Editing a nanobody against a CHC2-type zinc finger protein

The target is a zinc finger CHC2-type domain-containing protein from Gammaproteobacteria.

Target sequence: MSERIPQDFIDDLIERADIGEVIGRRVEIKKAGKEFKACCPFHNEKTPSFTVSPEKGFYHCFGCGAHGTALGFLMDYERLTFVEAIEEVAKMLGVKYLREKKI

Starting nanobody sequence: QVQLQESGGGLVQPGGSLRLSCAASGRTDSYYSMSWFRQAPGKEREFVAVAMWGFGETFYADSVQGRFTVSRDDAKNTVYLQMNSLKPEDTAVYYCAISNVIRSGRKYDYWGQGTQVTVSA

In silico complex, binder last:
């Protein structure tokens, strides 16, 4: 029997994920008030234009327009599929829901 | 399916203004973005601005900050790009694109056909 990832599980992961932690494990980010800044990992630049907002739950880059949630970041940065990105965030939060539903 | 329709392009003098529209049909997700890109002849497509539904945020490229403004009409599922103080270097085909911010990352699922903006004396 095939299972799908429930939307409420996805919404819960996004709400609970600390995007600063997710990105910070992979990119050297520097705290700037309530946000973090870095040179963008998705295009070549010398001036930091990559911003992470843990409070709002997204990142964005003023230089190339890259933006997204922690899930989107993992998909782009680590070239994960959507399911793989879900599993990574679930692992960081200690949640096993997806594994038990997967066939 | 999502269909994107751009409009509002045209010919304008330096210092003038135009307002572009990008209407999306069939899009109902809470977490999508509508972005504007532009491409001048012989150049790479470049980011201009983005409006993020669900987060209520907009962002601009440095080259247009303070001159261009993005606005939204949630009832019509439409994003506008108000372009003020236009310069010859703003001449390009302007494209809108849509992404599911949660599921697609930086991948743009659908692109419009583009609308020509020409700024000349």
């Amino acid at each position: 029997m095939s299972e799908r990832i429930p939307q409420d599980f996805i919404d819960d992961l996004i709400e609970r994920a600390d995007i600063g932690e997710v990105i910070g494990r992979r990119v050297e980010i520097k705290k700037a008030g309530k946000e973090f800044k870095a040179c963008c990992p998705f295009h070549n630049e010398k001036t930091p234009s990559f911003t992470v907002s843990p409070e709002k739950g997204f990142y964005h880059c003023f230089g190339c327009g890259a933006h997204g949630t922690a899930l989107g970041f993992l998909m782009d940065y680590e070239r994960l599929t959507f399911v793989e990105a879900i599993e990574e965030v679930a692992k960081m939060l200690g949640v096993k829901y997806l594994r038990e539903k997967k066939i | 399916q999502v269909q994107l329709q751009e409009s509002g392009g045209g010919l304008v003098q330096p210092g003038g203004s135009l307002r572009l529209s990008c209407a999306a049909s069939g899009r109902t997700d809470s977490y999508y973005s509508m972005s504007w890109f532009r491409q001048a002849p012989g150049k790479e497509r470049e980011f201009v601005a983005v409006a993020m539904w669900g987060f209520g945020e907009t962002f601009y490229a440095d080259s247009v900050q303070g001159r261009f403004t993005v606005s939204r009409d949630d009832a019509k599922n439409t994003v506008y790009l108000q372009m003020n103080s236009l310069k010859p270097e703003d001449t390009a085909v302007y494209y809108c694109a849509i992404s599911n911010v949660i599921r697609s990352g930086r991948k743009y699922d659908y692109w419009g056909q583009g609308t020509q903006v020409t700024v000349s004396a």

All structures and binding outcomes here come from computation, and none is measured.

1. What do Y31W in CDR1 and I102L in CDR3 do for the starting nanobody? Predicted binding is essentially unchanged, so the starting design remains the current lead. Where Tyr31 has no steady partner, Trp31 hydrogen-bonds to target Asp11 and rests against Ile14. Leu102 keeps target Ile14, trades Phe82 for Ile10 and adds a backbone hydrogen bond with Gly72. Binder Arg106 loses its backbone bond to target Asp76, so gains and losses may cancel.

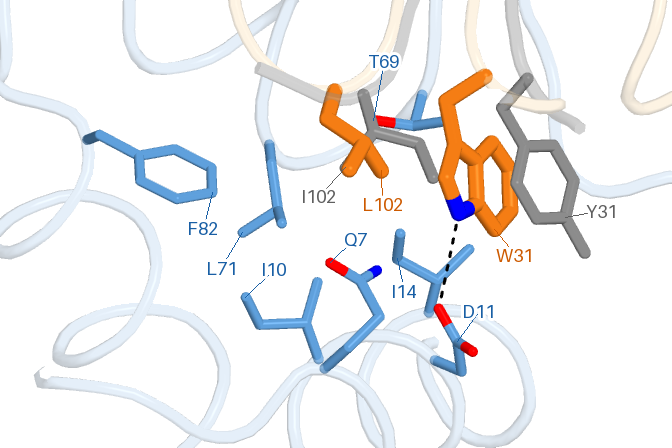
I102L and Y31W near target Ile10, Asp11, Ile14 and Phe82, with old side chains gray, new ones orange and target residues blue. These views use one predicted model apiece and draw its polar contacts as dashes; the text counts only contacts that most of the models share.

2. What happens when E57R in CDR2 and R106E in CDR3 reverse two charges? The pair is predicted to diminish binding sharply and is dropped. In the current lead, Glu57 forms a salt bridge with target Lys56, and Arg106 lies against target Phe42, Ala66 and Asp76. The variant cannot be placed reliably on the target. Each edit would bring like charges together, a plausible cause, though their effects cannot be separated.

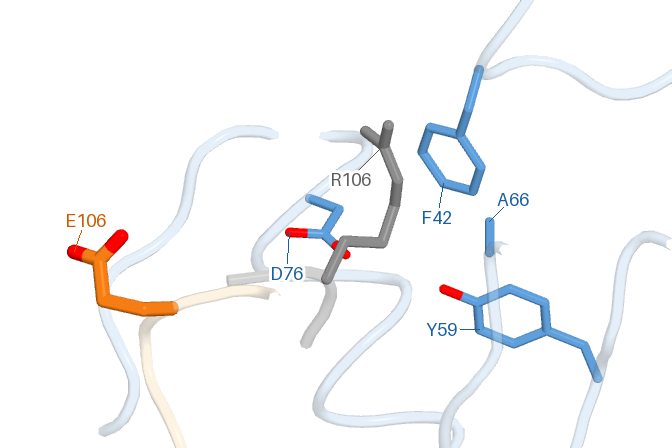
R106E beside target Phe42, Ala66 and Asp76, with the variant laid onto the earlier design's pose.

3. How does the nanobody fare with T28I and Y31W, both in CDR1? Predicted binding is improved, and this becomes the current lead. Position 28 makes no lasting contact as either residue. Trp31 again hydrogen-bonds to target Asp11, and its broad ring lies against Asp11, Ile14 and Thr69. The backbone of binder Val101 also gains a bond to target Thr69. Tryptophan looks the likelier contributor, but it brings no net gain alongside I102L in round 1, and neither round tests it alone.

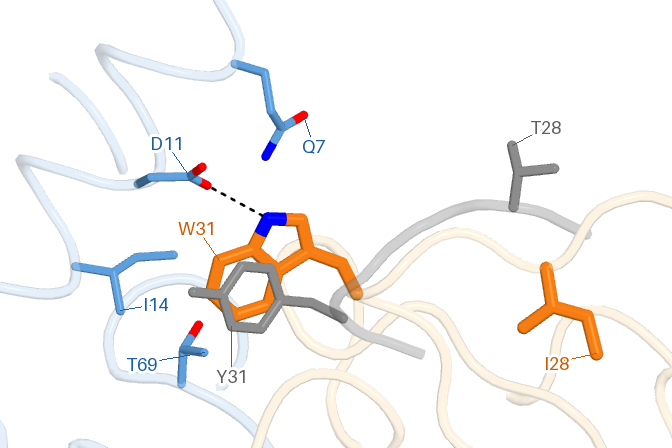
Y31W and T28I, with target Gln7, Asp11, Ile14 and Thr69.

4. What follows from F59W in CDR2 and G105I in CDR3? These edits are expected to hurt binding badly and are not kept. Binder Phe59 sits against target Phe58, His60 and Phe62, while the backbone of Gly105 hydrogen-bonds to target His67 and Asp76. No dependable pose emerges for the variant. A branched side chain may not fit where glycine approaches so closely, though the larger ring at 59 could also contribute.

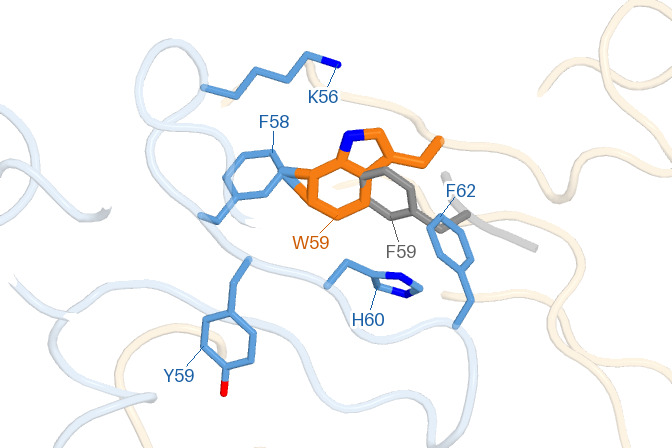
F59W with target Phe58, His60 and Phe62.

5. What comes of D29S in CDR1 with V50T, G54R and T58I in CDR2? The set is predicted to boost binding, and all four edits enter the current lead. Arg54 forms a salt bridge with target Glu15, where glycine has no stable contact. Thr50 touches target His67 just as valine does, and binder positions 29 and 58 have no steady partner before or after. The new charge pair is the most visible explanation, although it is not isolated.

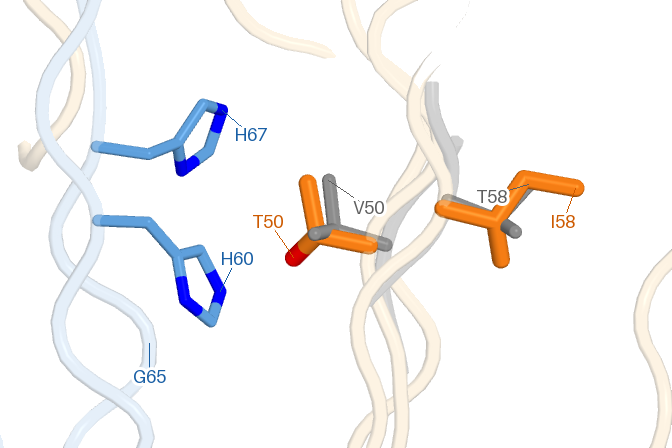
V50T and T58I, with target His60, Gly65 and His67.

6. How do R54T and F59W change things in CDR2? Predicted binding is reduced, and the current lead stands. Threonine gives up the salt bridge to target Glu15. Trp59 keeps target His60 and Phe62 but exchanges Phe58 for His67, while binder Val101 loses its contact with target Gly68 and a bond to Thr69. The result fits a useful positive charge at 54, though tryptophan may share the responsibility.

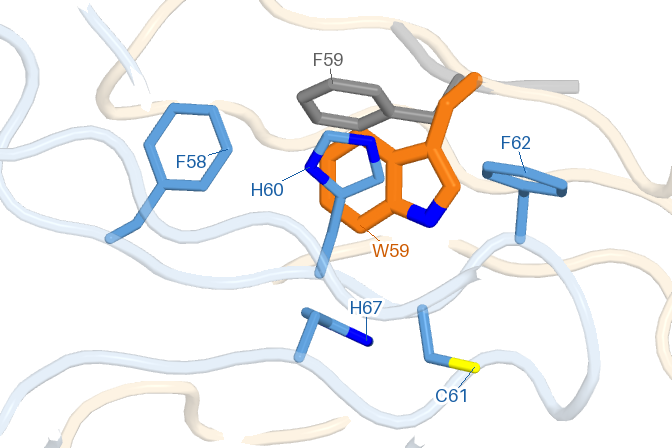
F59W among target Phe58, His60, Phe62 and His67.

7. What if T50V in CDR2 accompanies V101T, I102L and R103Y in CDR3? The combination is expected to reduce affinity and is set aside. Val101 rests on target Gly68 and bonds through its backbone to Thr69, whereas Thr101 only grazes them. Residue 102 shifts from target Ile14 to Ile10, and binder Gly105 loses its bond to target Asp76. Val50 and Tyr103 keep their predecessors' partners, which suggests that the cost lies in a less well seated CDR3.

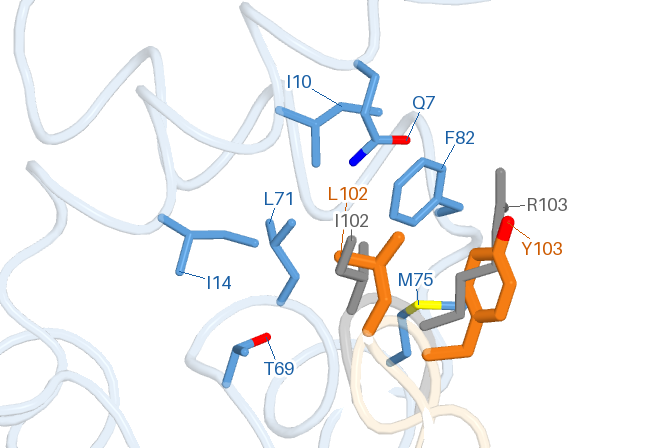
I102L and R103Y near target Ile10, Ile14, Met75 and Phe82.

8. Where do T50Q, F55M and F59W in CDR2, plus Y108F in CDR3, take the design? Predicted binding falls steeply, so none is retained. Phe55 spreads across target Lys56, Gly57, Phe58 and Thr69, but Met55 reaches only Phe58. Framework Phe47 also loses target Cys64. Gln50 adds hydrogen bonds to target His60, His67 and the Gly65 backbone, while Trp59 and Phe108 preserve the old contacts. Losing the flat ring at 55 may matter, but the contacts do not fully explain so large a drop.

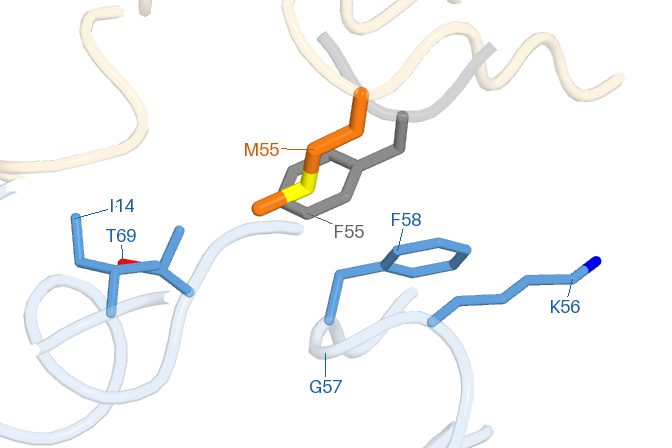
F55M beside target Lys56, Gly57, Phe58 and Thr69.

9. What is the effect of E57G in CDR2 with G105S in CDR3? They are predicted to diminish binding, leaving the current lead in place. Gly57 cannot form glutamate's salt bridge with target Lys56 and only brushes Phe58. Ser105 hydrogen-bonds to target Tyr59 and Asp76 but lacks glycine's backbone bond with His67. The new polar contacts apparently do not make up for those surrendered.

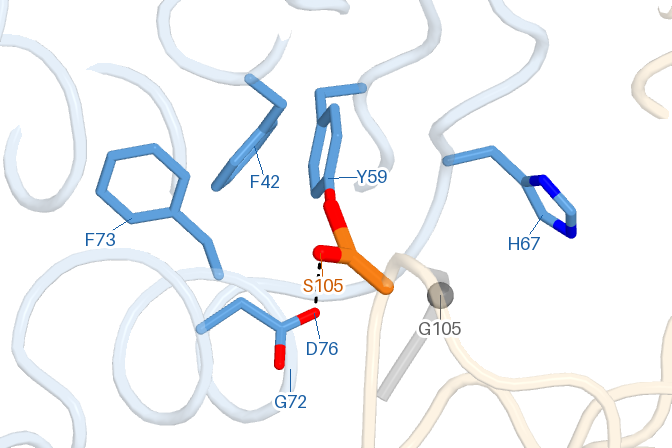
G105S with target Tyr59, His67 and Asp76.

10. How does binding respond to S35G in CDR1, R54F and F59L in CDR2, and V101P in CDR3? Affinity is expected to fall, and the edits are discarded. Phe54 loses the salt bridge to target Glu15. Proline, which has no backbone NH to donate, keeps only part of Val101's bonding to target Thr69 and leaves Gly68. Binder Trp31 also loses its bond to target Asp11. These losses seem more telling than Gly35, which gives up a faint contact, or Leu59, which keeps phenylalanine's partners.

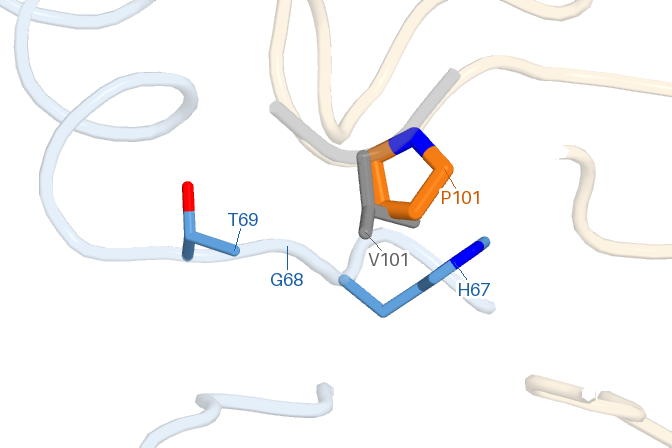
V101P next to target His67, Gly68 and Thr69.

11. What about F55K and F59M in CDR2 with S104T and G105A in CDR3? This group is expected to hurt binding and goes no further. Lys55 gains a salt bridge to target Glu15 and a bond to the Lys56 backbone but packs only against Phe58, and Met59 retains only target His60. Thr104 and Ala105 both lose their hydrogen bonds to target Asp76, and the backbone link to His67 goes too. Even added methyl groups may disturb this stretch of CDR3, though thinner CDR2 packing could matter as much.

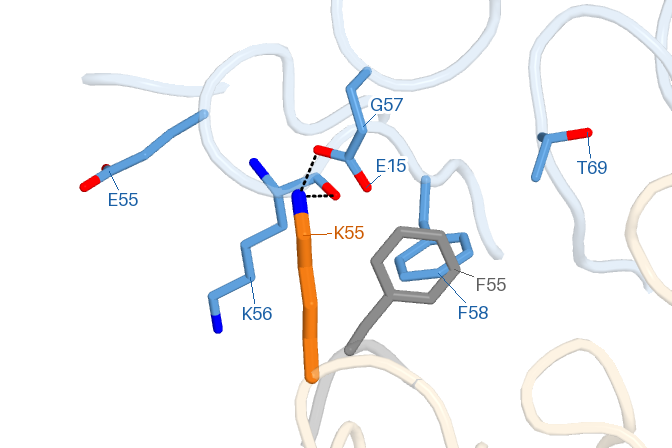
F55K near target Glu15, Lys56 and Phe58.

12. What results from S35F in CDR1, F59Y in CDR2, and R106Y and Y108R in CDR3? Predicted binding is greatly reduced, and the current lead holds. Arg108 loses tyrosine's contact with target His67, which the bulkier Phe35 and Tyr106 now lean on, while Tyr59 keeps the old partners. Binder Phe55, Val101 and Arg103 lose target Gly57, Gly68 and Met75, respectively. Crowding near target His67 may shift the neighbouring loops, but no single edit can be blamed.

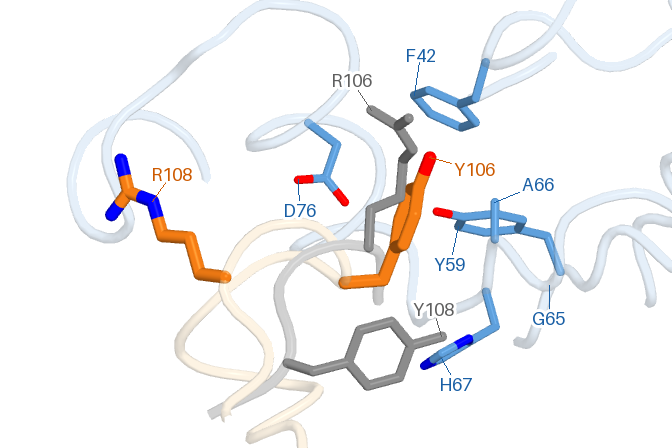
R106Y and Y108R, with target Phe42, Ala66, His67 and Asp76.

13. How do T50I and F59Y in CDR2 combine with R103Q and S104D in CDR3? Together they are predicted to diminish binding severely and are left behind. Ser104 hydrogen-bonds to target Asp76, whereas Asp104 finds no stable partner, perhaps because the carboxylates repel. Binder Gly105 and Arg106 lose contacts with that aspartate too, and Gln103 only skims target Met75 and Phe82, where arginine packs. Ile50 and Tyr59 keep or extend their contacts, pointing to CDR3 as the likelier cause.

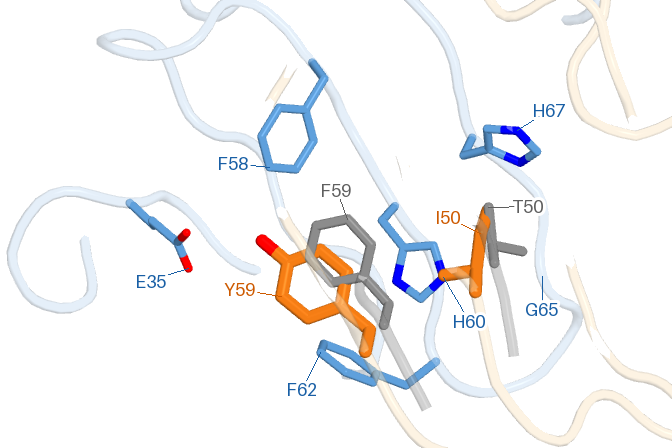
F59Y and T50I near target Phe58, His60, Phe62 and His67.

14. What do the neighbouring CDR3 edits G105D and R106Y bring? They are expected to reduce affinity, so the current lead carries on. Neither new residue holds a steady contact. Gone are Gly105's backbone bonds to target His67 and Asp76, along with Arg106's packing against target Phe42, Ala66 and Asp76. Aspartate adds both bulk and negative charge near an acidic target residue, which may push the loop away.

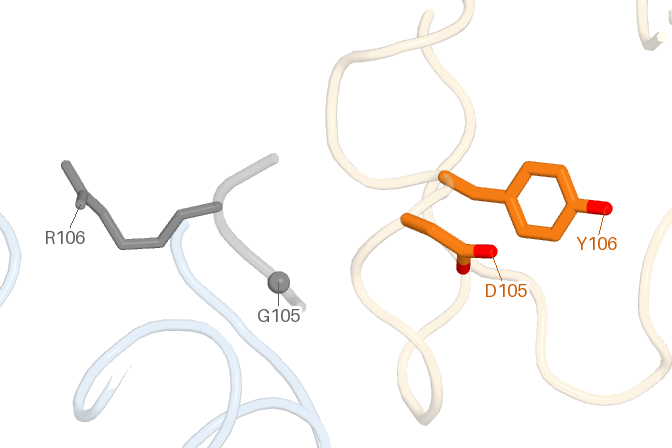
G105D and R106Y, with the old binder laid onto the new pose and no target residues drawn.

15. What happens with V101I and R106I in CDR3? The pair is expected to enhance affinity and becomes the current lead. Ile101 keeps target Gly68 and adds packing against Thr69, while retaining part of valine's backbone bonding there. Ile106 meets target Phe42, Ala66 and Asp76 just as arginine does, suggesting that this spot needs nonpolar surface more than charge. Binder Phe59 meanwhile trades target Phe58 for His67. A snugger hydrophobic fit is plausible, but neither edit is tested separately.

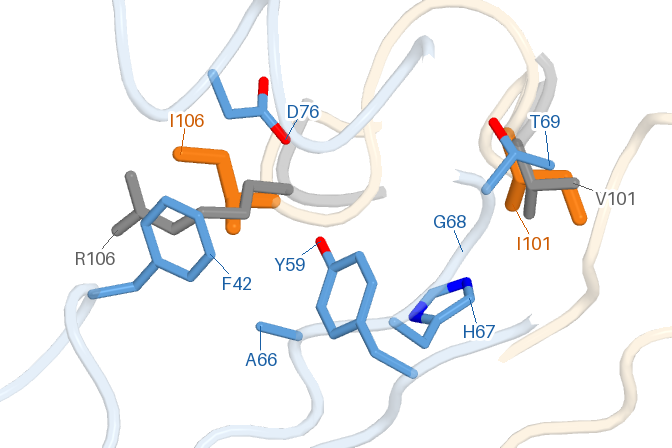
V101I and R106I with target Phe42, Ala66, Gly68, Thr69 and Asp76.

16. What if R54G in CDR2 and I106R in CDR3 restore the starting residues? Predicted binding is much reduced, and both edits are rejected. In the current lead, Arg54 pairs with target Asp11 rather than Glu15, and glycine removes that salt bridge. Arg106 touches the same target residues as isoleucine. The lost charge pair is the clearest explanation and agrees with rounds 6 and 10, although the edit at 106 may add to the cost.

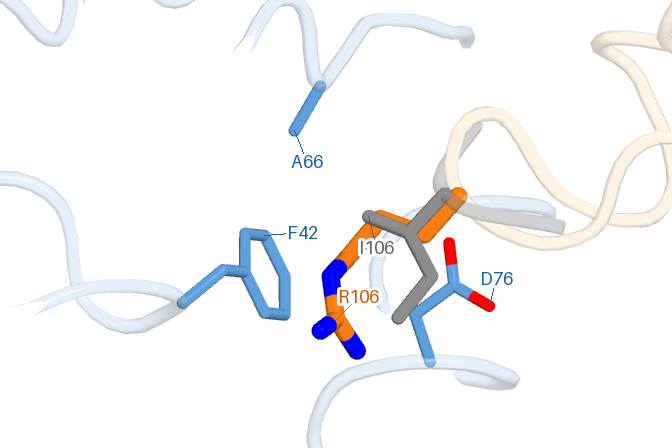
I106R beside target Phe42, Ala66 and Asp76.

The best design overall comes from round 15, with predicted binding far better than at the start. It carries T28I, D29S, Y31W, V50T, G54R, T58I, V101I and R106I.

Final nanobody sequence: QVQLQESGGGLVQPGGSLRLSCAASGRISSWYSMSWFRQAPGKEREFVATAMWRFGEIFYADSVQGRFTVSRDDAKNTVYLQMNSLKPEDTAVYYCAISNIIRSGIKYDYWGQGTQVTVSA

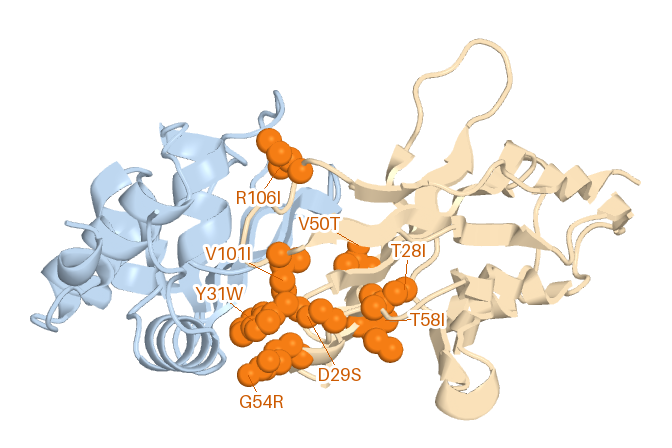
The whole final complex, with the target pale blue, the binder pale orange and side chains that differ from the start as orange spheres.

What, then, does this target want from a binder? The predictions favor tryptophan at binder position 31, against the target helix bearing Asp11 and Ile14, and arginine at 54, within reach of target Asp11 or Glu15. Around target Lys56, Phe58 and His60, they favor glutamate at 57 for the salt bridge and phenylalanines at 55 and 59 for packing. Binder Ser33, Thr50, Met52 and Tyr108 surround target His67, with framework Phe47 covering the adjacent loop.

In CDR3, the predictions favor isoleucines at 101, 102 and 106, a long side chain such as Arg103 against target Met75 and Phe82, and the small Ser104 and Gly105, which hydrogen-bond to target Asp76. They disfavor designs with acidic residues at 104 to 106, any side chain at 105, loss of the charges at 54 or 57, or replacement of Phe55 or Phe59. Because every round combines edits, these preferences for individual positions remain inferences.